How does a binder take hold of a surface where oily side chains lie next to acidic groups and exposed backbone? Hydrophobic groups favor burial, but polar groups that lose their water need new partners. That was the problem posed by our target, an archaeal ArnR1-like winged helix-turn-helix domain-containing protein. Every structure and every effect on binding described here was computed by a model that predicts complexes and rates their interfaces, and none was measured.

The target sequence was: MSYHRTLSDAKLSILNAIYKSGGFVNSLEELVDLTGYDKAQLSYHINGSADSKGLVELGLVDVVRQERGRLGVKLTALGKIFLTGREN

The binder, a nanobody, started as: QVQLQESGGGLVQPGGSLRLSCAASGFTFSDYFSYWVRQAPEKGLEWVSTITPKGRSAYYKESVKGRFTVSRDNAKNTLYLQMNSLKPEDAAQYYCATLLIRGGTILEGYRGQGTQVTVSS

Here is the predicted structure of the unmutated complex.
Amino acid sequence: MSYHRTLSDAKLSILNAIYKSGGFVNSLEELVDLTGYDKAQLSYHINGSADSKGLVELGLVDVVRQERGRLGVKLTALGKIFLTGREN
Amino acid sequence: QVQLQESGGGLVQPGGSLRLSCAASGFTFSDYFSYWVRQAPEKGLEWVSTITPKGRSAYYKESVKGRFTVSRDNAKNTLYLQMNSLKPEDAAQYYCATLLIRGGTILEGYRGQGTQVTVSS
Repeated sequence: MSYHRTLSDAKLSILNAIYKSGGFVNSLEELVDLTGYDKAQLSYHINGSADSKGLVELGLVDVVRQERGRLGVKLTALGKIFLTGREN
Repeated sequence: QVQLQESGGGLVQPGGSLRLSCAASGFTFSDYFSYWVRQAPEKGLEWVSTITPKGRSAYYKESVKGRFTVSRDNAKNTLYLQMNSLKPEDAAQYYCATLLIRGGTILEGYRGQGTQVTVSS
């Protein structure tokens, strides 16, 4: 059983922003600046909700705890493969 | 009927080891990327490790590198996570997950129900 499915424009925008930053964004505040989404929108797409799988659950990003409670966001290897179509 | 069933969780002392298993059925397991994510109340959901469909490459969250090993046995439709040198911060519900990607598109994805890992002294 298979079907075609694409990520939402918002999720793709977030992934591309992280990719263009070298695969890691140091804080959610920086990701707000890069994408134009507020923190609640970013949390919805990264962490998910009852109705929608987030980028962490899809295995495409990881959340990295930084000093002073900041949360960074990193592309996983699977996230890079998804965006580039190439295994690195 | 697609199923992913995790097992092997339990209570372990700091420094101890556990081996998690994930039995897959109802789909062609060997075509899918497989990965582990975990969830603890204080940390939220975190990616842990990914392995390629044929098992040729494995990737790890930095904090688990050198301690955890992901592997798969495609003949048995099973994904594994060997966890050594366990720390209190590794305590979480661990979920097995799979993702089929073709041509930059996610075709299918599944996640199991999870197995609990508790680390206490």

Residues were numbered sequentially along each chain. In the starting model, the binder's F33 in CDR1 and L99, I101 and I106 in CDR3 covered a hydrophobic patch made of target L7, L78, I81 and F82. Binder Y35 hydrogen-bonded to the target backbone, while framework residues K61 and R111 formed salt bridges with target D62 and E57, respectively. Each trial mutated the best binder so far, the parent, and was compared with it.

The first trial combined G104→L, I106→Q and G109→W, all in CDR3, and predicted binding was greatly reduced. In the parent, I106 had rested against target L7 and F82, while the glycines made little or no contact. The variant could not be placed reliably on the target, and no single mutation could be blamed.

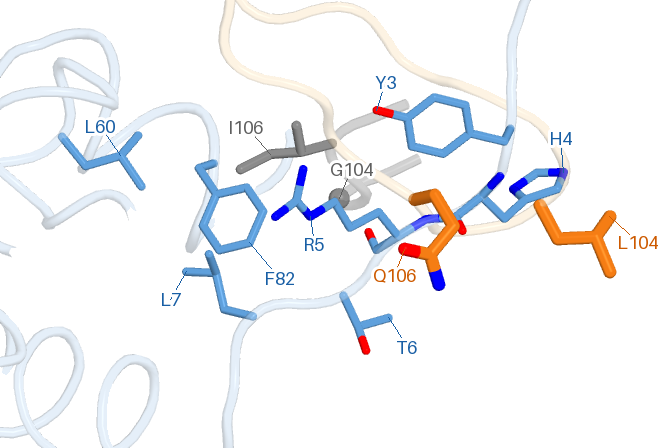
I106→Q and G104→L are overlaid on the parent's pose near target R5, L7 and F82, with old side chains gray, new ones orange and target residues blue. Only one of the repeated predictions is pictured each time, with dashes for its possible hydrogen bonds; the text counts only contacts that most of the models share.

Next came F33→Y in CDR1, and predicted binding was improved. The ring kept its contacts with target L78 and I81, and the new residue also hydrogen-bonded to target E87. Tyrosine probably suited this spot because it could cover the hydrophobic patch and offer a hydroxyl at its polar edge. This variant became the parent.

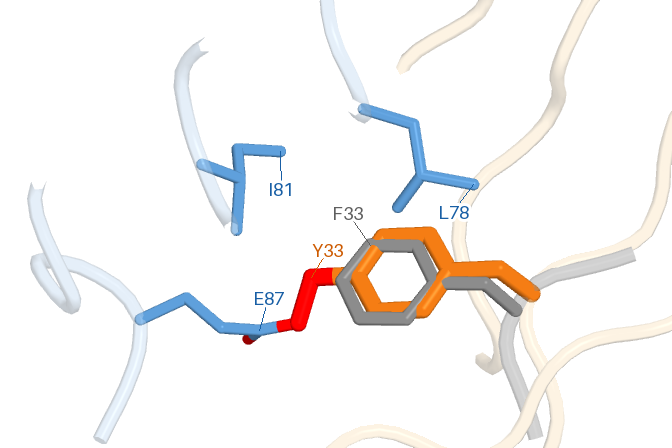
F33→Y is shown with target L78, I81 and E87.

Y33→N, together with L99→Y and I106→M, scored far below that parent. The mutations replaced the CDR1 ring, a leucine touching target L78, and an isoleucine that now also formed a main-chain hydrogen bond with target R5. No dependable complex emerged to show which change mattered most.

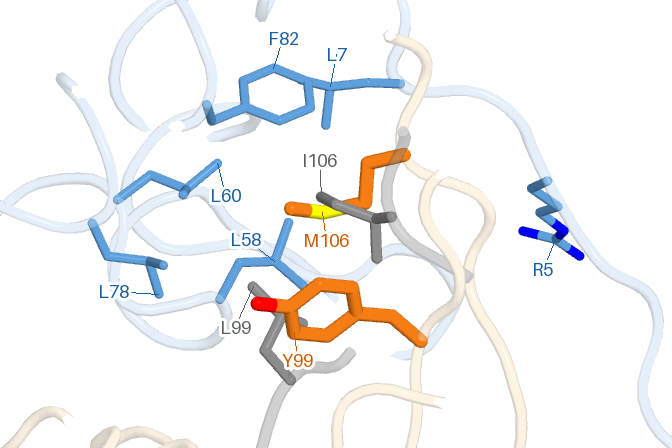
I106→M and L99→Y appear among target R5, L7, L78 and F82.

With Y33→E, L99→Y and G104→V, predicted affinity was much lower. The binder's placement was uncertain, although a glutamate at position 33 would plausibly give up the ring's packing and bring negative charge close to target E87. Its effect could not be separated from those of the other mutations.

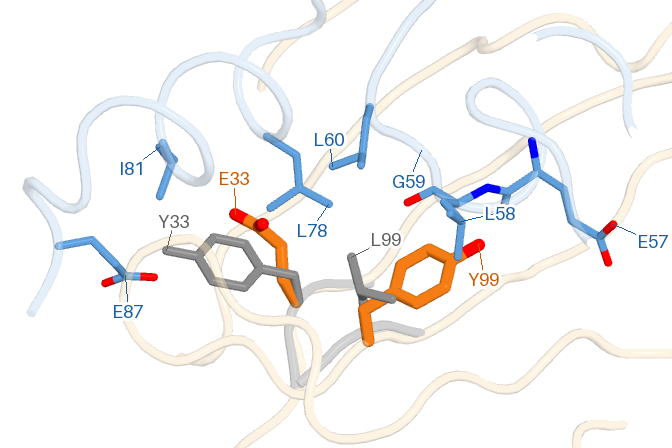
L99→Y and Y33→E are laid onto the parent's pose beside target L78, I81 and E87.

G109→W on its own was predicted to be severely damaging. The glycine had made no consistent target contact, and the variant had no trustworthy pose, so the contacts left this result unexplained.

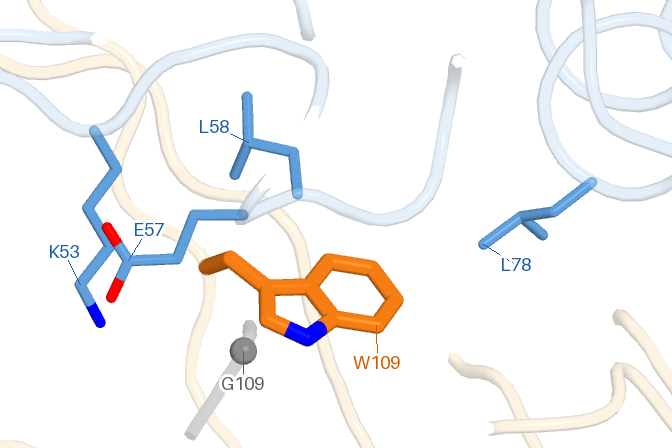
G109→W is shown near target K53, E57, L58 and L78.

A trial joining Y33→V and Y35→I in CDR1 with L107→I in CDR3 scored far below the parent. Binder L107 had only brushed the target's N-terminal segment, whereas both tyrosines had supplied packing and hydrogen bonds. Their loss was the likelier cause, but the model gave no reliable arrangement against which to check that.

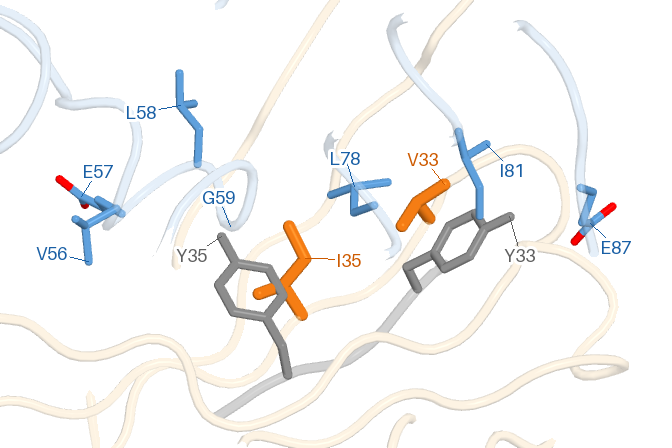
Y35→I and Y33→V appear with target E57, L58, G59, L78, I81 and E87.

When G104→L was made alone, predicted binding was essentially unchanged. The glycine had grazed target F82, and the leucine lay against target L83. An added hydrophobic contact was evidently no guarantee of a gain, and the mutation was not kept.

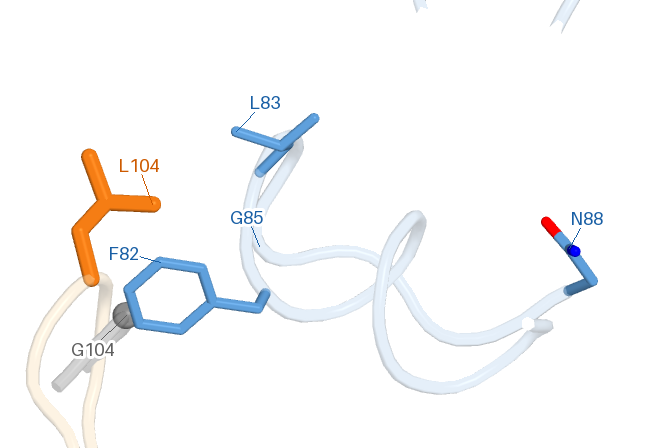
G104→L is shown beside target F82 and L83.

At the neighboring CDR3 position, T105→I was predicted to be tolerated, scoring about level with the parent. It traded contact with target R5 for contact with target H4, apparently an even exchange. The parent kept its threonine.

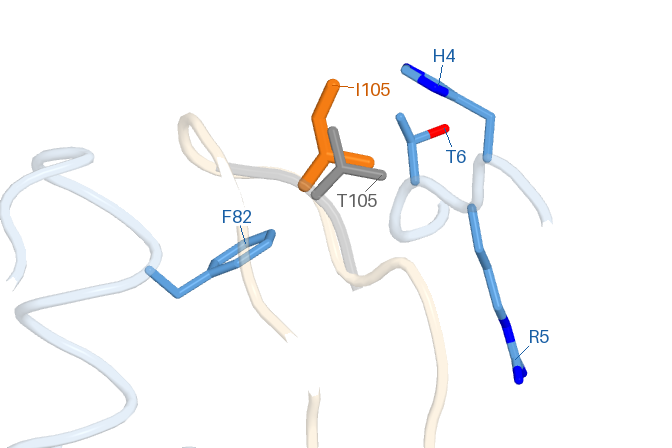
T105→I appears with target H4, R5 and T6.

Y33→K sharply reduced predicted binding. The model could not settle on a complex, even though lysine might in principle have paired with target E87. A complementary charge seemed a poor substitute for a flat ring lying against target L78 and I81.

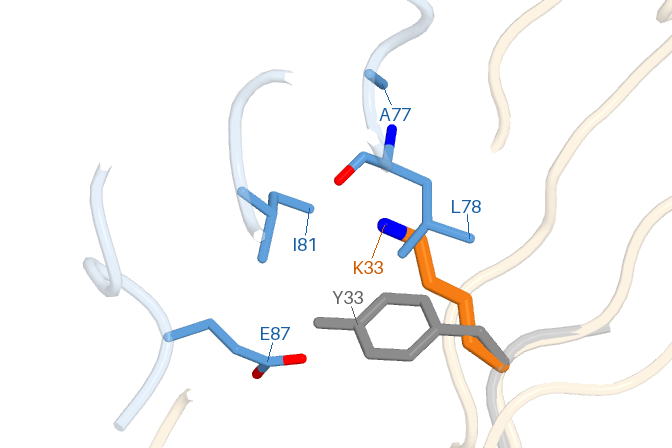
Y33→K is superimposed on the parent's pose near target L78, I81 and E87.

For Y33→A and Y35→I with Y59→T in CDR2, predicted affinity was far lower. Binder T59 still touched target A77, but A33 retained only target L78, and I35 made none of the tyrosine's hydrogen bonds. Elsewhere, binder T52 gained a hydrogen bond to target E87, while binder W47 lost its backbone bond to target D62. The rearranged contacts apparently did not make up for the losses.

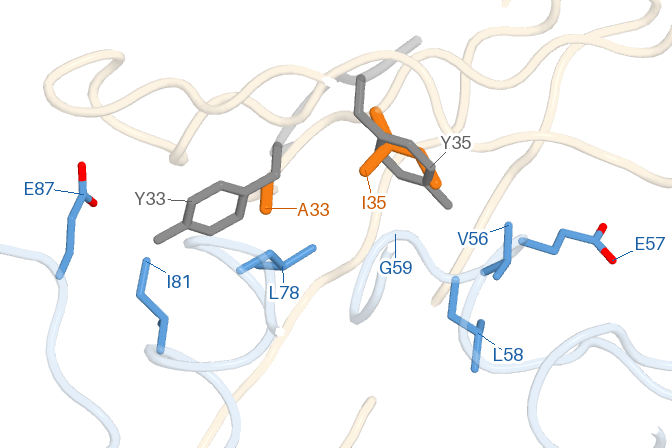
Y35→I and Y33→A are shown with target E57, L58, G59, L78 and E87.

The single mutation Y35→L scored far below the parent. Tyrosine had lain along target E57, L58 and G59, hydrogen-bonding to the backbone there. Leucine scarcely reached that stretch, and the bond from binder W47 to target D62 disappeared again. Hydrophobicity alone therefore seemed insufficient at this position.

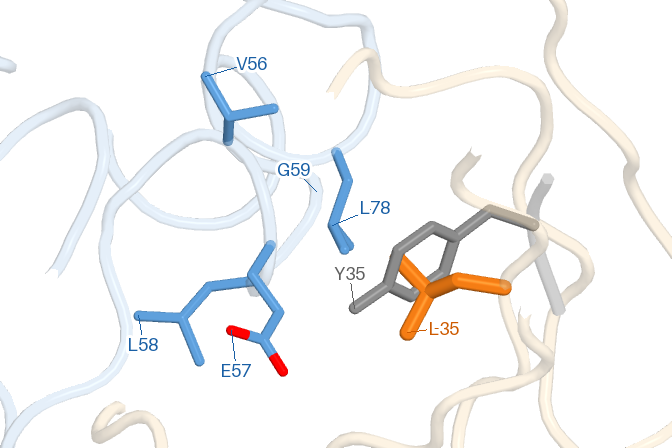
Y35→L appears beside target E57, L58 and G59.

Combining Y35→A, L99→G and I106→L was predicted to be highly damaging. There was no credible pose to inspect. The first two mutations removed groups that had met the target backbone and target L78, which may have been enough, but the trial did not isolate them.

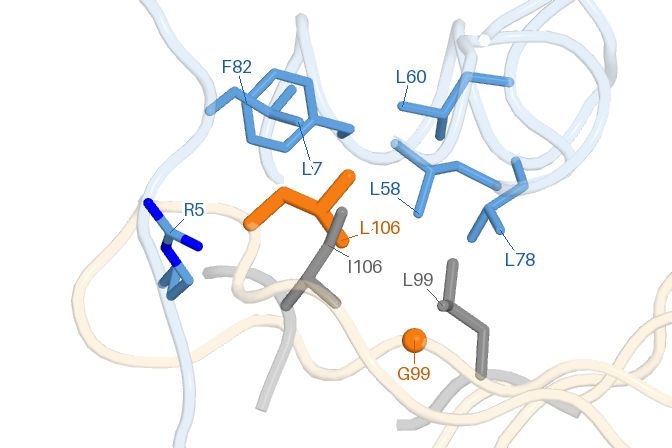
I106→L and L99→G are shown among target R5, L7, L78 and F82.

Then came L100→R, G104→L and G109→W in CDR3, and predicted affinity was higher. Where the glycines had offered little, L104 now covered target F82 and L83, and W109 lay against target K53, E57 and L58. Binder Y35 gained a hydrogen bond to the backbone of target G59, while binder I101 let go of target L78. Position 100 had no lasting target contact before or after.

Recall that G104→L alone had been neutral, and G109→W alone had scored far below its parent. Perhaps R100, L104 or both let the loop adopt a shape that accommodated tryptophan, though the contacts did not establish this. The credit belonged to the combination, and all three mutations passed into the new parent.

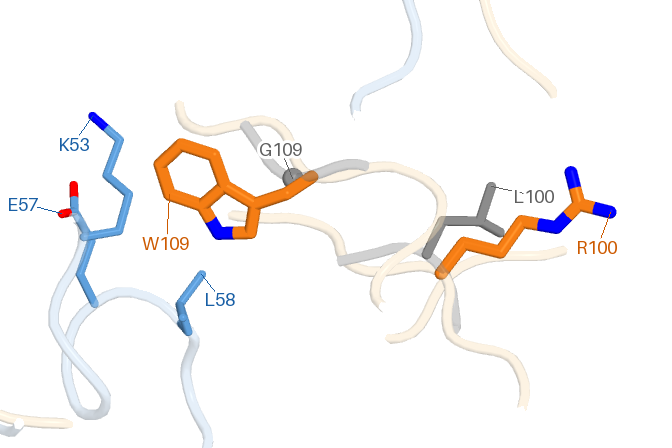
G109→W and L100→R appear with target K53, E57 and L58.

Against this parent, Y35→L with T52→Q in CDR2 and I106→L greatly reduced predicted binding. Position 35 lost its hydrogen bonds, position 52 remained peripheral, and position 106 shifted its packing from target L58 to target R5. CDR3 also rearranged its backbone pairing with the target's N-terminal segment. Given its earlier result alone, Y35→L was the leading suspect.

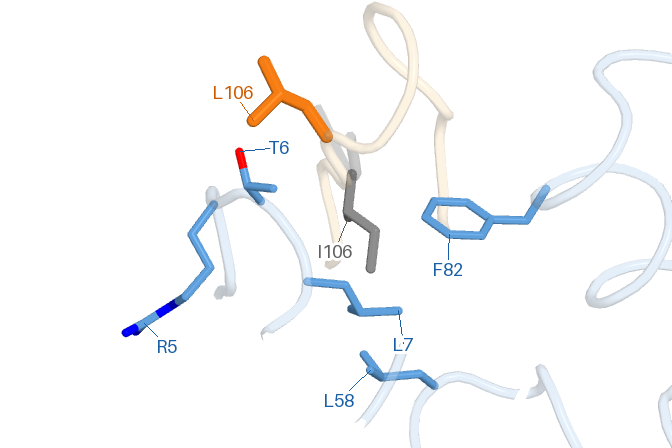
I106→L is shown near target R5, L7, L58 and F82.

Y35→D gave a much lower predicted affinity. Aspartate only skimmed target L58, G59 and L78, and the hydrogen bonds were gone. Being short and normally unable to donate a hydrogen bond, its side chain was probably ill suited to backbone carbonyls. Neither a polar nor an oily replacement had done the tyrosine's job.

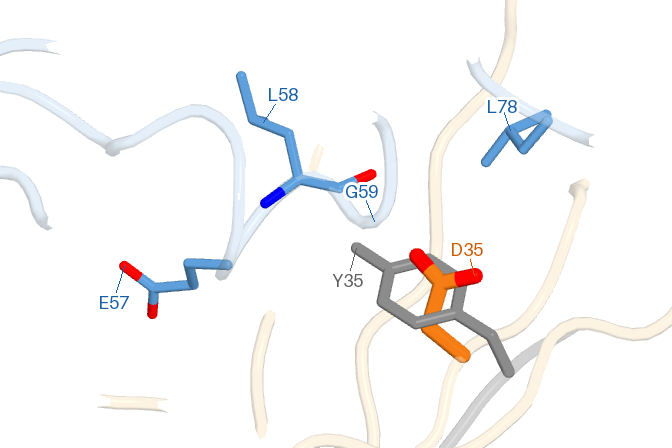
Y35→D appears with target E57, L58, G59 and L78.

With I101→F in CDR3, predicted binding was about the same. The ring kept the isoleucine's contact with target F82 and also reached target I81. There seemed to be room for a larger hydrophobic group but little reward for it, so I101 stayed.

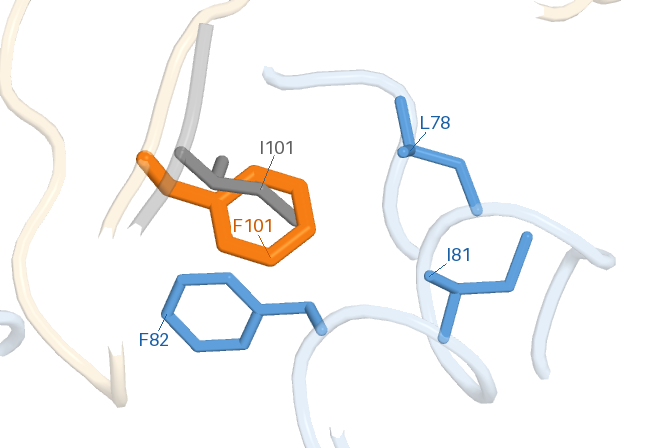
I101→F is shown beside target L78, I81 and F82.

Y33→M scored far below the parent. Methionine held on to target L78 but lost target I81 and the hydrogen bond to target E87, while a new main-chain bond formed between binder E108 and target Y3. A flexible hydrophobic chain apparently could not replace the broad ring and its hydroxyl.

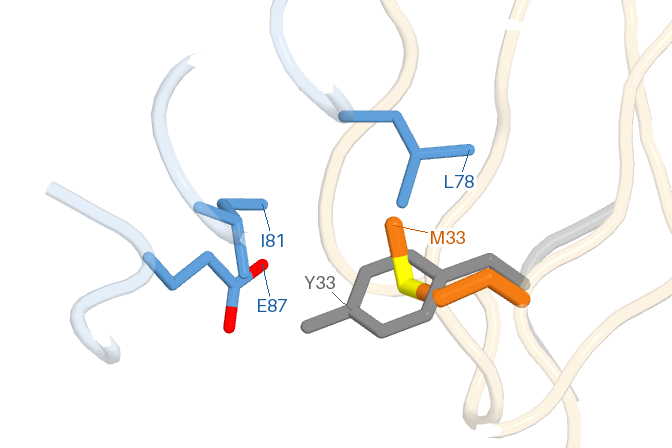
Y33→M appears with target L78, I81 and E87.

I106→R was predicted to be strongly damaging. The isoleucine had nestled against target L58 while its backbone paired with target R5, and the variant had no well-defined placement. Arginine may have been too long and too charged for that hydrophobic spot near another arginine.

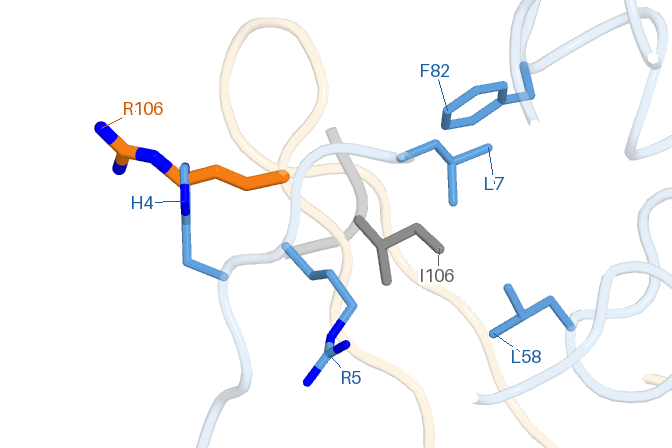
I106→R is overlaid on the parent's pose near target R5, L7, L58 and F82.

The best design overall thus carried F33→Y, L100→R, G104→L and G109→W. It scored far above the start, and its interface was predicted with confidence.

Its sequence was: QVQLQESGGGLVQPGGSLRLSCAASGFTFSDYYSYWVRQAPEKGLEWVSTITPKGRSAYYKESVKGRFTVSRDNAKNTLYLQMNSLKPEDAAQYYCATLRIRGLTILEWYRGQGTQVTVSS

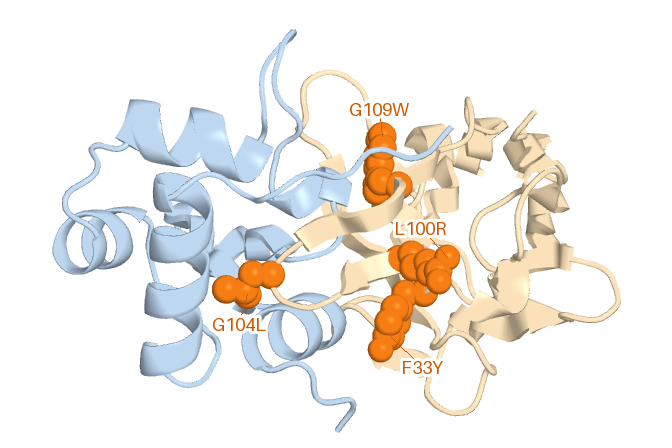
The whole final complex is shown with the target pale blue, the binder pale orange and the side chains that differ from the start as orange spheres.

So what did this target want from a binder? Above all, the predictions favored tyrosines at binder positions 33 and 35, each joining packing to hydrogen bonding. The first spanned target L78, I81 and E87, and the second engaged the target backbone from E57 to G59. In CDR3, the favored design placed hydrophobic side chains at 99, 101, 104 and 106, over target L78, F82, L83 and L58, with some latitude at binder positions 101 and 105. Tryptophan at 109 was favored only in the company of R100 and L104. The framework's L45, W47, K61 and R111 met the acidic region around target E57 and D62, though they were never varied.

The predictions argued against small, aliphatic or charged replacements for either tyrosine, against arginine at binder position 106, and against introducing the tryptophan at 109 by itself.